Shaping a minibinder against an outer membrane beta-barrel protein

A surface that mixes exposed hydrophobic side chains with many carboxylates poses an awkward problem: covering the first is favorable, but stripping water from the second is costly. That is the situation at this site on an outer membrane protein beta-barrel domain-containing protein from Flavobacteriaceae. Nothing here is measured; structures and outcomes alike are predictions.

The target sequence: MKKLIVLAAFAIFSLATMEAQEISFGLKAGANFASVNGDDADNLDGRTSLHGGAVVNIGLSELIAIQPEVLFSSQGYSFNDEDGDNDVVLDYINIPILVDVTLAEGFSLQGGPQVGINVGSKLKFLDEEIDLKDGTESLDLSAAIGAQYRLPMGVFFQARYAIGFTNISTEEDVDAKNSVVSLSVGWFFN

The starting binder, a 64-residue helical miniprotein: MSDDEKRRKRELMKRMVEKVKKRKGNKKDKKKLMIMVILYGNADNSDEFERYVKEFLEEDERRQ

Here is the predicted structure of the unmutated complex.
Amino acid sequence: MKKLIVLAAFAIFSLATMEAQEISFGLKAGANFASVNGDDADNLDGRTSLHGGAVVNIGLSELIAIQPEVLFSSQGYSFNDEDGDNDVVLDYINIPILVDVTLAEGFSLQGGPQVGINVGSKLKFLDEEIDLKDGTESLDLSAAIGAQYRLPMGVFFQARYAIGFTNISTEEDVDAKNSVVSLSVGWFFN
Amino acid sequence: MSDDEKRRKRELMKRMVEKVKKRKGNKKDKKKLMIMVILYGNADNSDEFERYVKEFLEEDERRQ
Repeated sequence: MKKLIVLAAFAIFSLATMEAQEISFGLKAGANFASVNGDDADNLDGRTSLHGGAVVNIGLSELIAIQPEVLFSSQGYSFNDEDGDNDVVLDYINIPILVDVTLAEGFSLQGGPQVGINVGSKLKFLDEEIDLKDGTESLDLSAAIGAQYRLPMGVFFQARYAIGFTNISTEEDVDAKNSVVSLSVGWFFN
Repeated sequence: MSDDEKRRKRELMKRMVEKVKKRKGNKKDKKKLMIMVILYGNADNSDEFERYVKEFLEEDERRQ
């Protein structure tokens, strides 16, 4: 009985001294410069689009944090023909889970895995839209790296590069993977 | 790629898009269109694109 009380007290004391996970919640939005790369995709044009969503920064120490995010991200690519530019629009819900390493006050580098779920896919060709979801791979796995600059009042700026490992097509006849550069502005509000 | 090759490639793409649109909701066509749109945009794949589209159009004609 007394030994269990001492163990419980030590466990409670240990939890009370678990510092100082500084948890910041925020929102971000920004621009994507999206394209696809791969054996069949090296010369496709990029597509400029948008992303936005929620971010959490979970401080583990003075210099290291984990930053999970949940984003809507419009991606894809474009291709030229004589009648104008045409687009393949690939829309995702992306969940990056990044390690954030502070190098200087306010400035950090980020890296880690990202999981994406395709929620929309369409071809915009000559003023027409055709749904491509049945030919688009639902799961997108990628790695992301980037930099983030956070001001004292909580506004932050972010640049990121995400490189996909999974094919965007359900069919193995082609090899094309997402490649996205993004620039974001956001606000950690707590 | 020559101007004639670009024009032929574009016409094949237009024919494919029209066929897929006409056959509304066909999953096989949507999967094939995804392949062809990827191949269409890359000049290195022009011969592969044309072969793939022509096979699709020939198969469609045999069914019709």

The binder's first helix lies against target Phe125 and Ile130, while its second runs from target Leu132 past Ile168 and Val174 to Phe79. Each trial makes substitutions in the running best, initially this starting binder.

Trial 1 combines I38V and G41L. Ile38, in the second helix, rests against target Asp40, Ile168, Val174 and Ala176, while Gly41, in the following loop, only grazes target Asn43, Leu44 and Phe79. By the model's reckoning, the variant is a far weaker binder than the running best. No reliable complex emerges, so contacts cannot tell us which substitution is responsible.

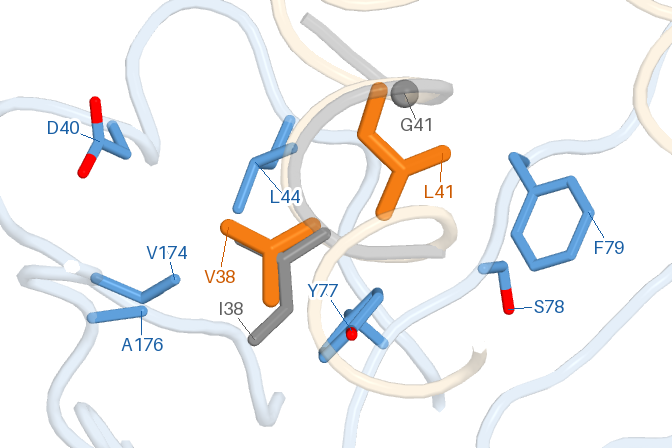
I38V and G41L near target Asp40, Leu44, Phe79 and Val174, with old side chains gray, new ones orange and target residues blue. Only one of the repeated predictions is pictured each time, with dashes for its possible hydrogen bonds; the text goes by what most predictions agree on, which may be fewer bonds.

Trial 2 makes M34F, I35K and G41M. Besides the loop glycine, this replaces two second-helix residues: Met34, on target Leu132, Gly135, Ile168 and Ser169, and Ile35, on target Glu171, Asp173 and Val174. Relative to the running best, predicted binding deteriorates. Phe34 adds target Val88 and Thr136, Lys35 pairs with target Asp173, and Met41 meets target Phe79. These look like gains, but binder residues 31, 37 and 39 lose contacts, perhaps because the helix seats differently.

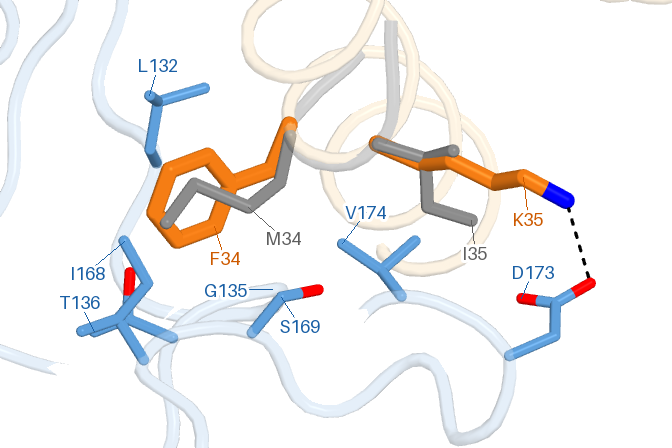
M34F and I35K beside target Leu132, Thr136, Ile168 and Asp173.

Trial 3 pairs I35K with G41R, again replacing the isoleucine beside target Asp173 and the glycine near target Leu44. The takeaway is that predicted binding improves, and this becomes the running best. Lys35 forms a salt bridge to target Asp173. Arg41 lies along target Asn43, Leu44 and Phe79, hydrogen-bonds to the Asn43 backbone and pairs with Asp45. Both probably suit the site by offering a hydrocarbon stem for packing and a positive tip for a carboxylate, though their contributions are not separated.

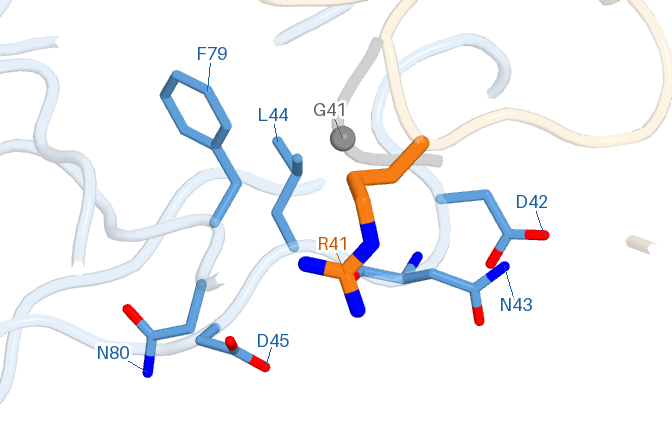
G41R among target Asn43, Leu44, Asp45 and Phe79.

Trial 4 tries K30R and L39S in the second helix. Lys30 touches target Ile130 and hydrogen-bonds to the Asp131 backbone; Leu39 leans on target Asp40. With these introduced, computed affinity falls. Arg30 exchanges the lysine's contacts for a salt bridge to target Asp134, and Ser39 hardly reaches target Asp40. The new ion pair apparently does not repay the losses.

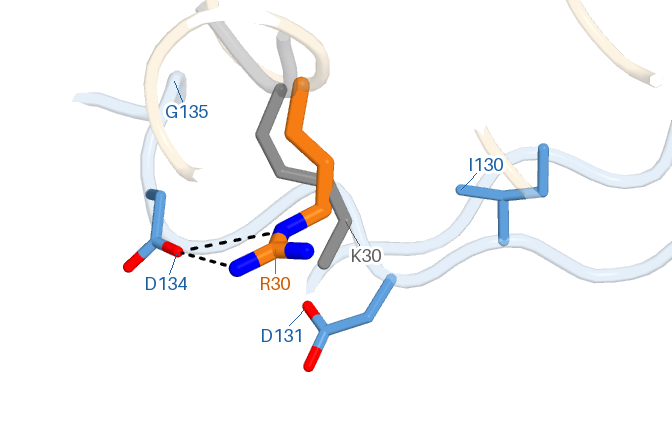
K30R near target Ile130, Asp131 and Asp134.

Trial 5 brings R10D, Y40F and R41H. Arg10, in the first helix, pairs with target Asp81, Glu82 and Asp83; Tyr40 touches target Phe79 and hydrogen-bonds to Asp81; Arg41 holds target Asp45. The variant's modelled binding falls far short of the running best. Asp10 now faces like charges, Phe40 gains target Phe125 but forfeits the hydrogen bond, and His41 keeps some packing without the salt bridge. Lost charge complementarity is a likely cause.

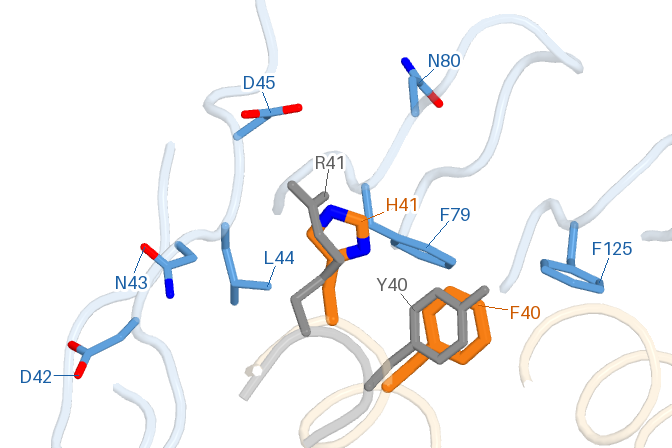
R41H and Y40F with target Leu44, Asp45, Phe79 and Phe125.

Trial 6 makes K21L and R41E, replacing the first-helix lysine paired with target Glu128 and the arginine paired with target Asp45. The model rates this a weaker binder than the running best. Leu21 rests on target Glu128 and Ile130, and Glu41 retains only target Phe79. Both salt bridges are gone, which plausibly explains the decline.

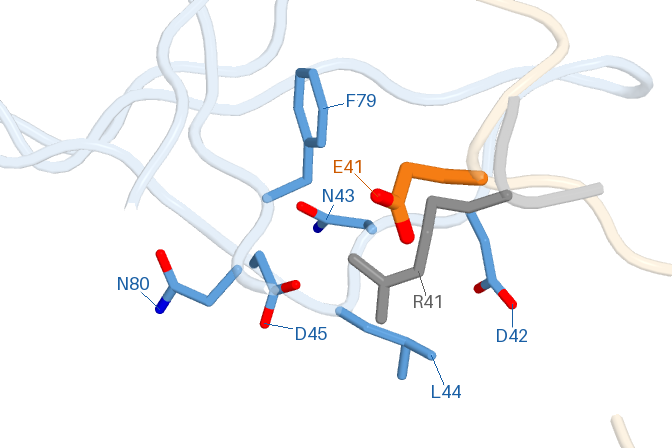
R41E near target Asn43, Leu44, Asp45 and Phe79.

Trial 7 combines M13I, L33V and I38G. Met13 touches target Phe125, Leu33 sits on target Leu123, Ile130 and Leu132, and Ile38 fits among target Ala41, Ile168, Val174 and Ala176. Against the running best, predicted binding deteriorates sharply, and the binder cannot be placed with confidence. Trimming hydrophobic side chains at both 33 and 38 may leave the second helix too little grip.

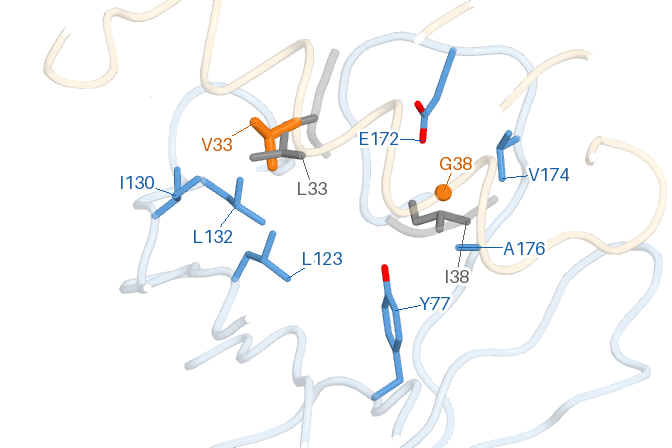
I38G and L33V with target Leu123, Ile130, Leu132, Val174 and Ala176.

Trial 8 tries V20L, I38T and N45E. Val20 touches target Ile130, Ile38 occupies the patch around target Val174, and the binder's loop residue Asn45 hydrogen-bonds to target Asp40. The upshot is a large loss of predicted binding. There is no trustworthy complex to inspect, but a smaller, polar threonine would be expected to suit that patch poorly. The other substitutions may contribute too.

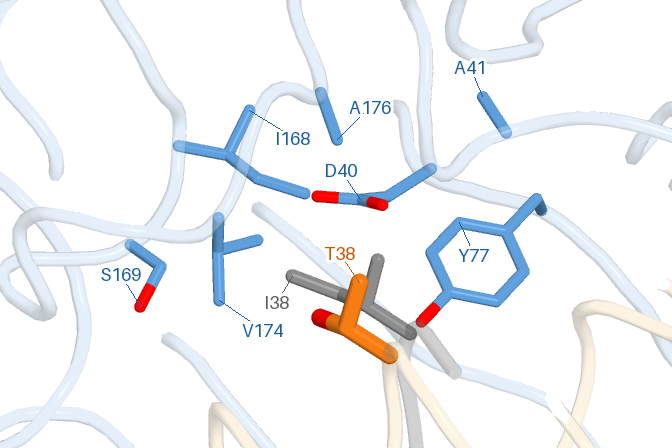
I38T near target Ala41, Ile168, Val174 and Ala176.

Trial 9 makes K31N and L33F. Lys31 lies against target Asp134 and Gly135, and Leu33 against target Leu123, Ile130 and Leu132. With these in place, computed affinity drops steeply. Asn31 hydrogen-bonds to the backbone of target Gly135, and Phe33 keeps the leucine's partners, so the contacts explain little. The ring may displace its neighbors, since binder Val20 and Lys30 lose some packing.

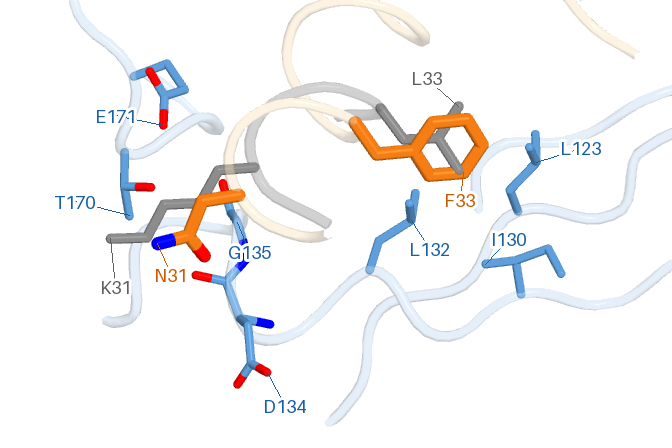
L33F and K31N beside target Leu123, Ile130, Leu132 and Gly135.

Trial 10 pairs K14R with L33K. Lys14, in the first helix, covers target Phe125 and Leu126 and pairs with Asp83; Leu33 sits on the cluster around target Ile130. In the prediction, the variant greatly underperforms the running best. Arg14 only brushes target Phe125, and Lys33 abandons the cluster for a hydrogen bond to the backbone of target Asp131. A charged group is presumably a poor replacement for leucine on so greasy a surface.

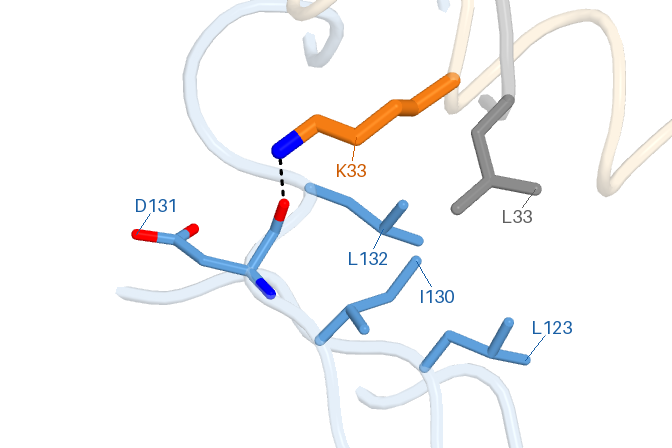
L33K with target Leu123, Ile130, Asp131 and Leu132.

Trial 11 combines K14R and I38W, replacing the lysine on target Phe125 and the isoleucine on target Ile168 and Val174. By the model's estimate, this is a weaker binder than the running best. Arg14 again makes little contact. Trp38 reaches target Val36, Leu44 and Tyr77 but gives up Ile168. The loss is milder than in the trials that shrink residue 38, suggesting that extra bulk is more tolerable, although the accompanying substitutions differ.

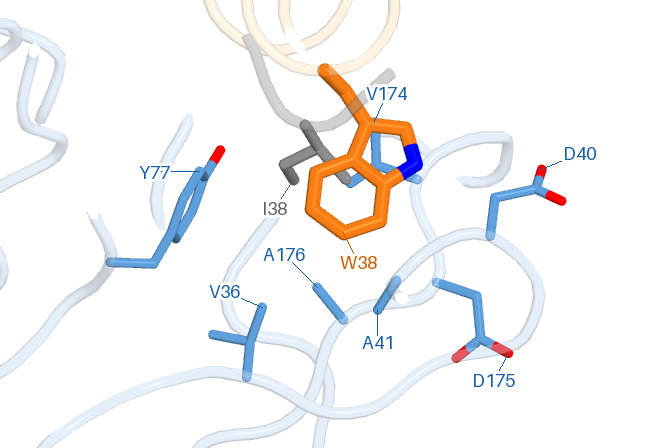
I38W among target Val36, Ala41, Tyr77, Val174 and Ala176.

Trial 12 brings M13V, K27D and K35W. Met13 touches target Phe125, Lys27 touches target Asp134, and Lys35 pairs with target Asp173. Relative to the running best, predicted binding deteriorates greatly, with no dependable bound arrangement. Removing two positive charges and adding a negative one beside acidic residues is a reasonable suspect.

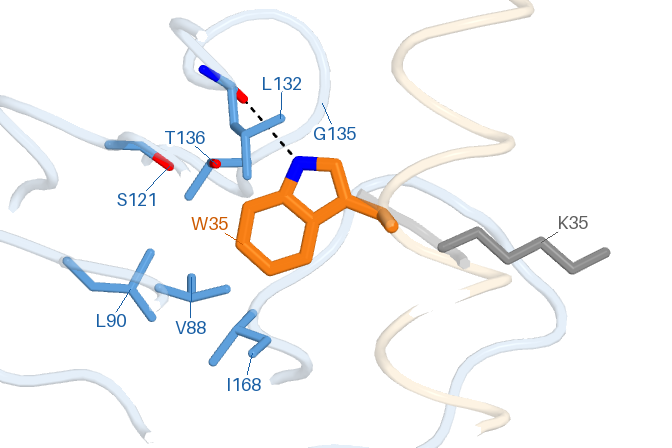
K35W, shown with target Val88, Leu90, Leu132 and Ile168.

Trial 13 makes K21E and K31R. Lys21 pairs with target Glu128, and Lys31 rests on target Asp134 and Gly135. The takeaway here is that predicted binding holds about steady, and the running best stays. Glu21 touches target Ile130 but faces the like charge of Glu128, while Arg31 gains a salt bridge to target Glu171. The effects may cancel, or both may be small.

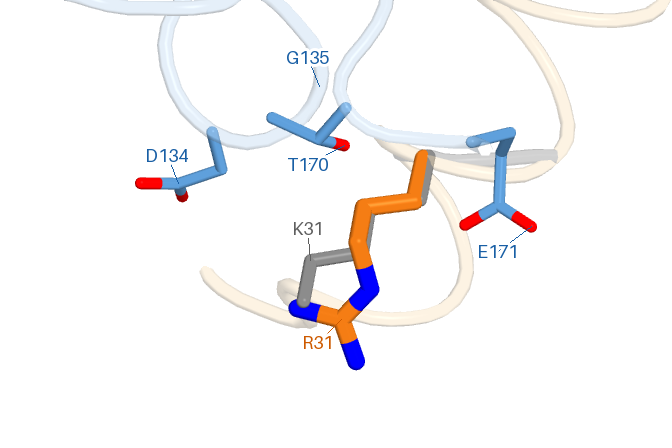
K31R near target Asp134, Gly135 and Glu171.

Trial 14 tries K30V, M34F and L39R. Lys30 contacts target Ile130 and Asp131, Met34 lies between target Leu132 and Ile168, and Leu39 leans on target Asp40. With these introduced, computed affinity rises, and all three are carried forward. Val30 settles on target Leu132 and Asp134, Phe34 extends to target Val88 and Thr136, and Arg39 bridges target Asp40 and Asp173, also hydrogen-bonding to the latter's backbone. Broader packing and added ion pairs probably help, but Phe34 makes the same contacts in trial 2, so the ring alone does not guarantee a gain.

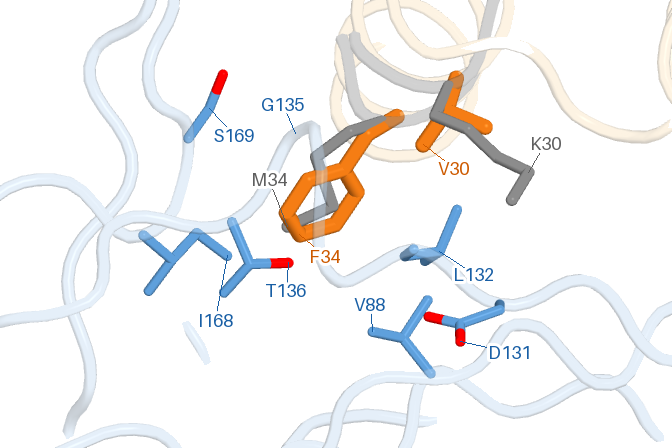
M34F and K30V with target Val88, Leu132, Thr136 and Ile168.

Trial 15 places K6R, K14R and E18R in the first helix. Lys6 and Glu18 have no persistent partners, and Lys14 covers target Phe125 and Leu126. The variant's modelled binding roughly parallels the running best, which is retained. Arg18 pairs with target Glu128, but Arg14 loosens its packing and binder Val17 loses target Ile130, possibly an even exchange.

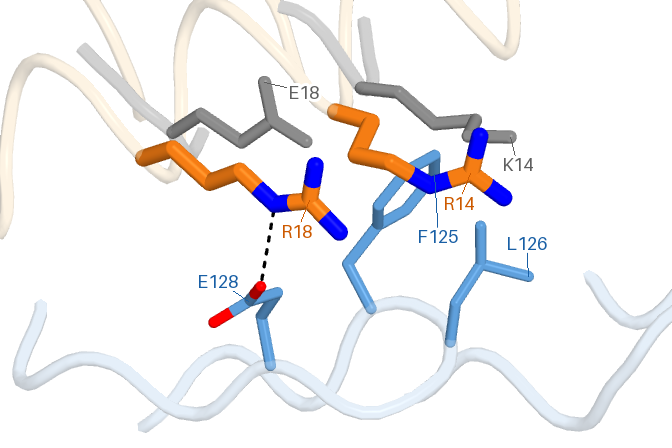
K14R and E18R beside target Phe125, Leu126 and Glu128.

Trial 16 combines K14R and K31R, at lysines resting on target Phe125 and Glu171 respectively. The model finds this about as good a binder as the running best, and it is not adopted. Arg31 pairs with target Glu171 and touches Gly135, while Arg14 makes only glancing contact. The added salt bridge may be worth little in competition with water.

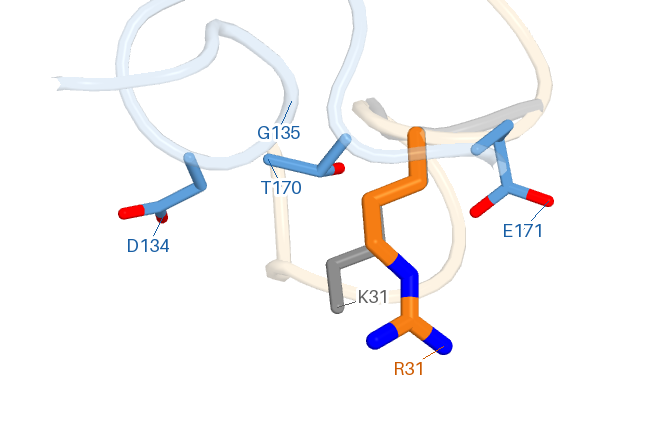
K31R with target Gly135, Thr170 and Glu171.

Trial 17 makes K14R and G25Q. Lys14 lies on target Phe125 and Leu126, and Gly25, in the loop before the second helix, skims target Asp134. Predicted binding persists essentially unchanged, so the running best stands. Gln25 reaches target Ile130 and hydrogen-bonds to the Asp131 backbone, perhaps only offsetting the looser Arg14.

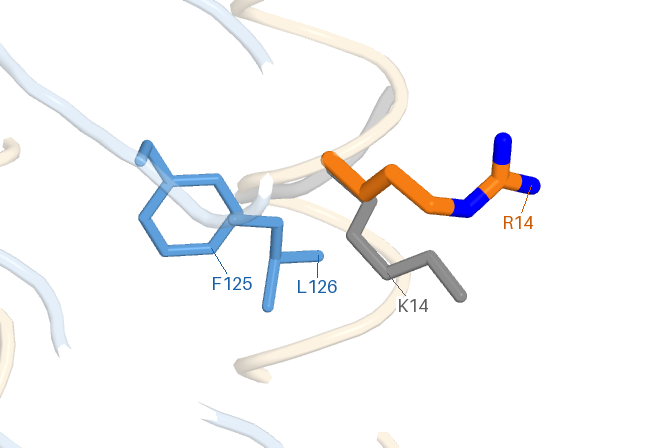
K14R next to target Phe125 and Leu126.

Trial 18 pairs K31R with Y52Q. Lys31 touches target Glu171, while Tyr52, in the third helix, has no lasting target contact in the running best. The upshot is that predicted binding stays about level, and neither substitution is kept. Arg31 again pairs with target Glu171 and Gln52 stays clear, supporting the idea that this salt bridge adds little.

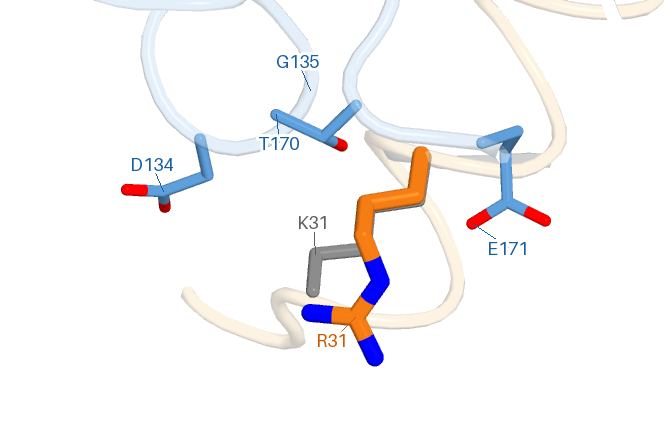
K31R beside target Asp134, Gly135 and Glu171.

The overall best is the design from trial 14, which carries K30V, M34F, I35K, L39R and G41R and is predicted to bind far better than the start, with a confidently modelled interface.

Its sequence: MSDDEKRRKRELMKRMVEKVKKRKGNKKDVKKLFKMVIRYRNADNSDEFERYVKEFLEEDERRQ

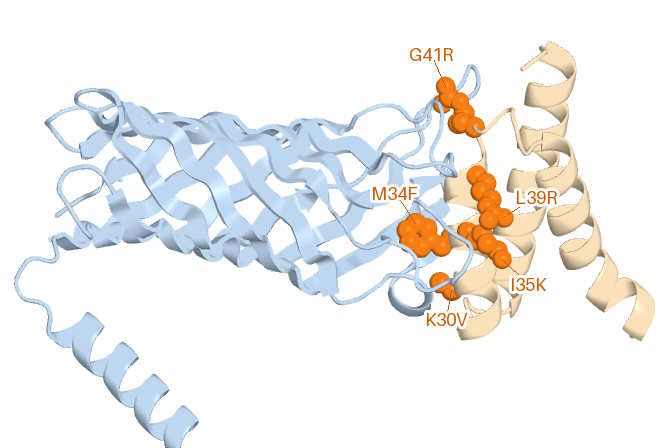
The whole final complex, with the target pale blue, the binder pale orange and side chains that differ from the start as orange spheres.

The predictions favor a second helix with a closely fitted hydrophobic face: Leu33 on target Leu123 and Ile130, Phe34 between target Leu132 and Ile168, Val37 on target Phe79, and Ile38 among target Ala41, Ile168, Val174 and Ala176. Binder Val30 extends that face, and Met13 and Val17 cover target Phe125. Around this core they favor long, positive side chains, with Lys35 reaching target Asp173, Arg39 target Asp40 and Asp173, Arg41 target Asp45, and Arg10 target Asp83.

Because the substitutions come in groups, single-position lessons remain inferences. Still, every trial that alters binder Leu33 or Ile38, or replaces Lys35 or Arg41, lowers predicted binding, as do those putting aspartate at binder position 10 or 27. Variants with arginine at 6, 18 or 31 gain nothing evident. What the predictions favor is medium-sized aliphatic side chains at 33 and 38, with positive charge placed where it can both pack against the target and reach a carboxylate.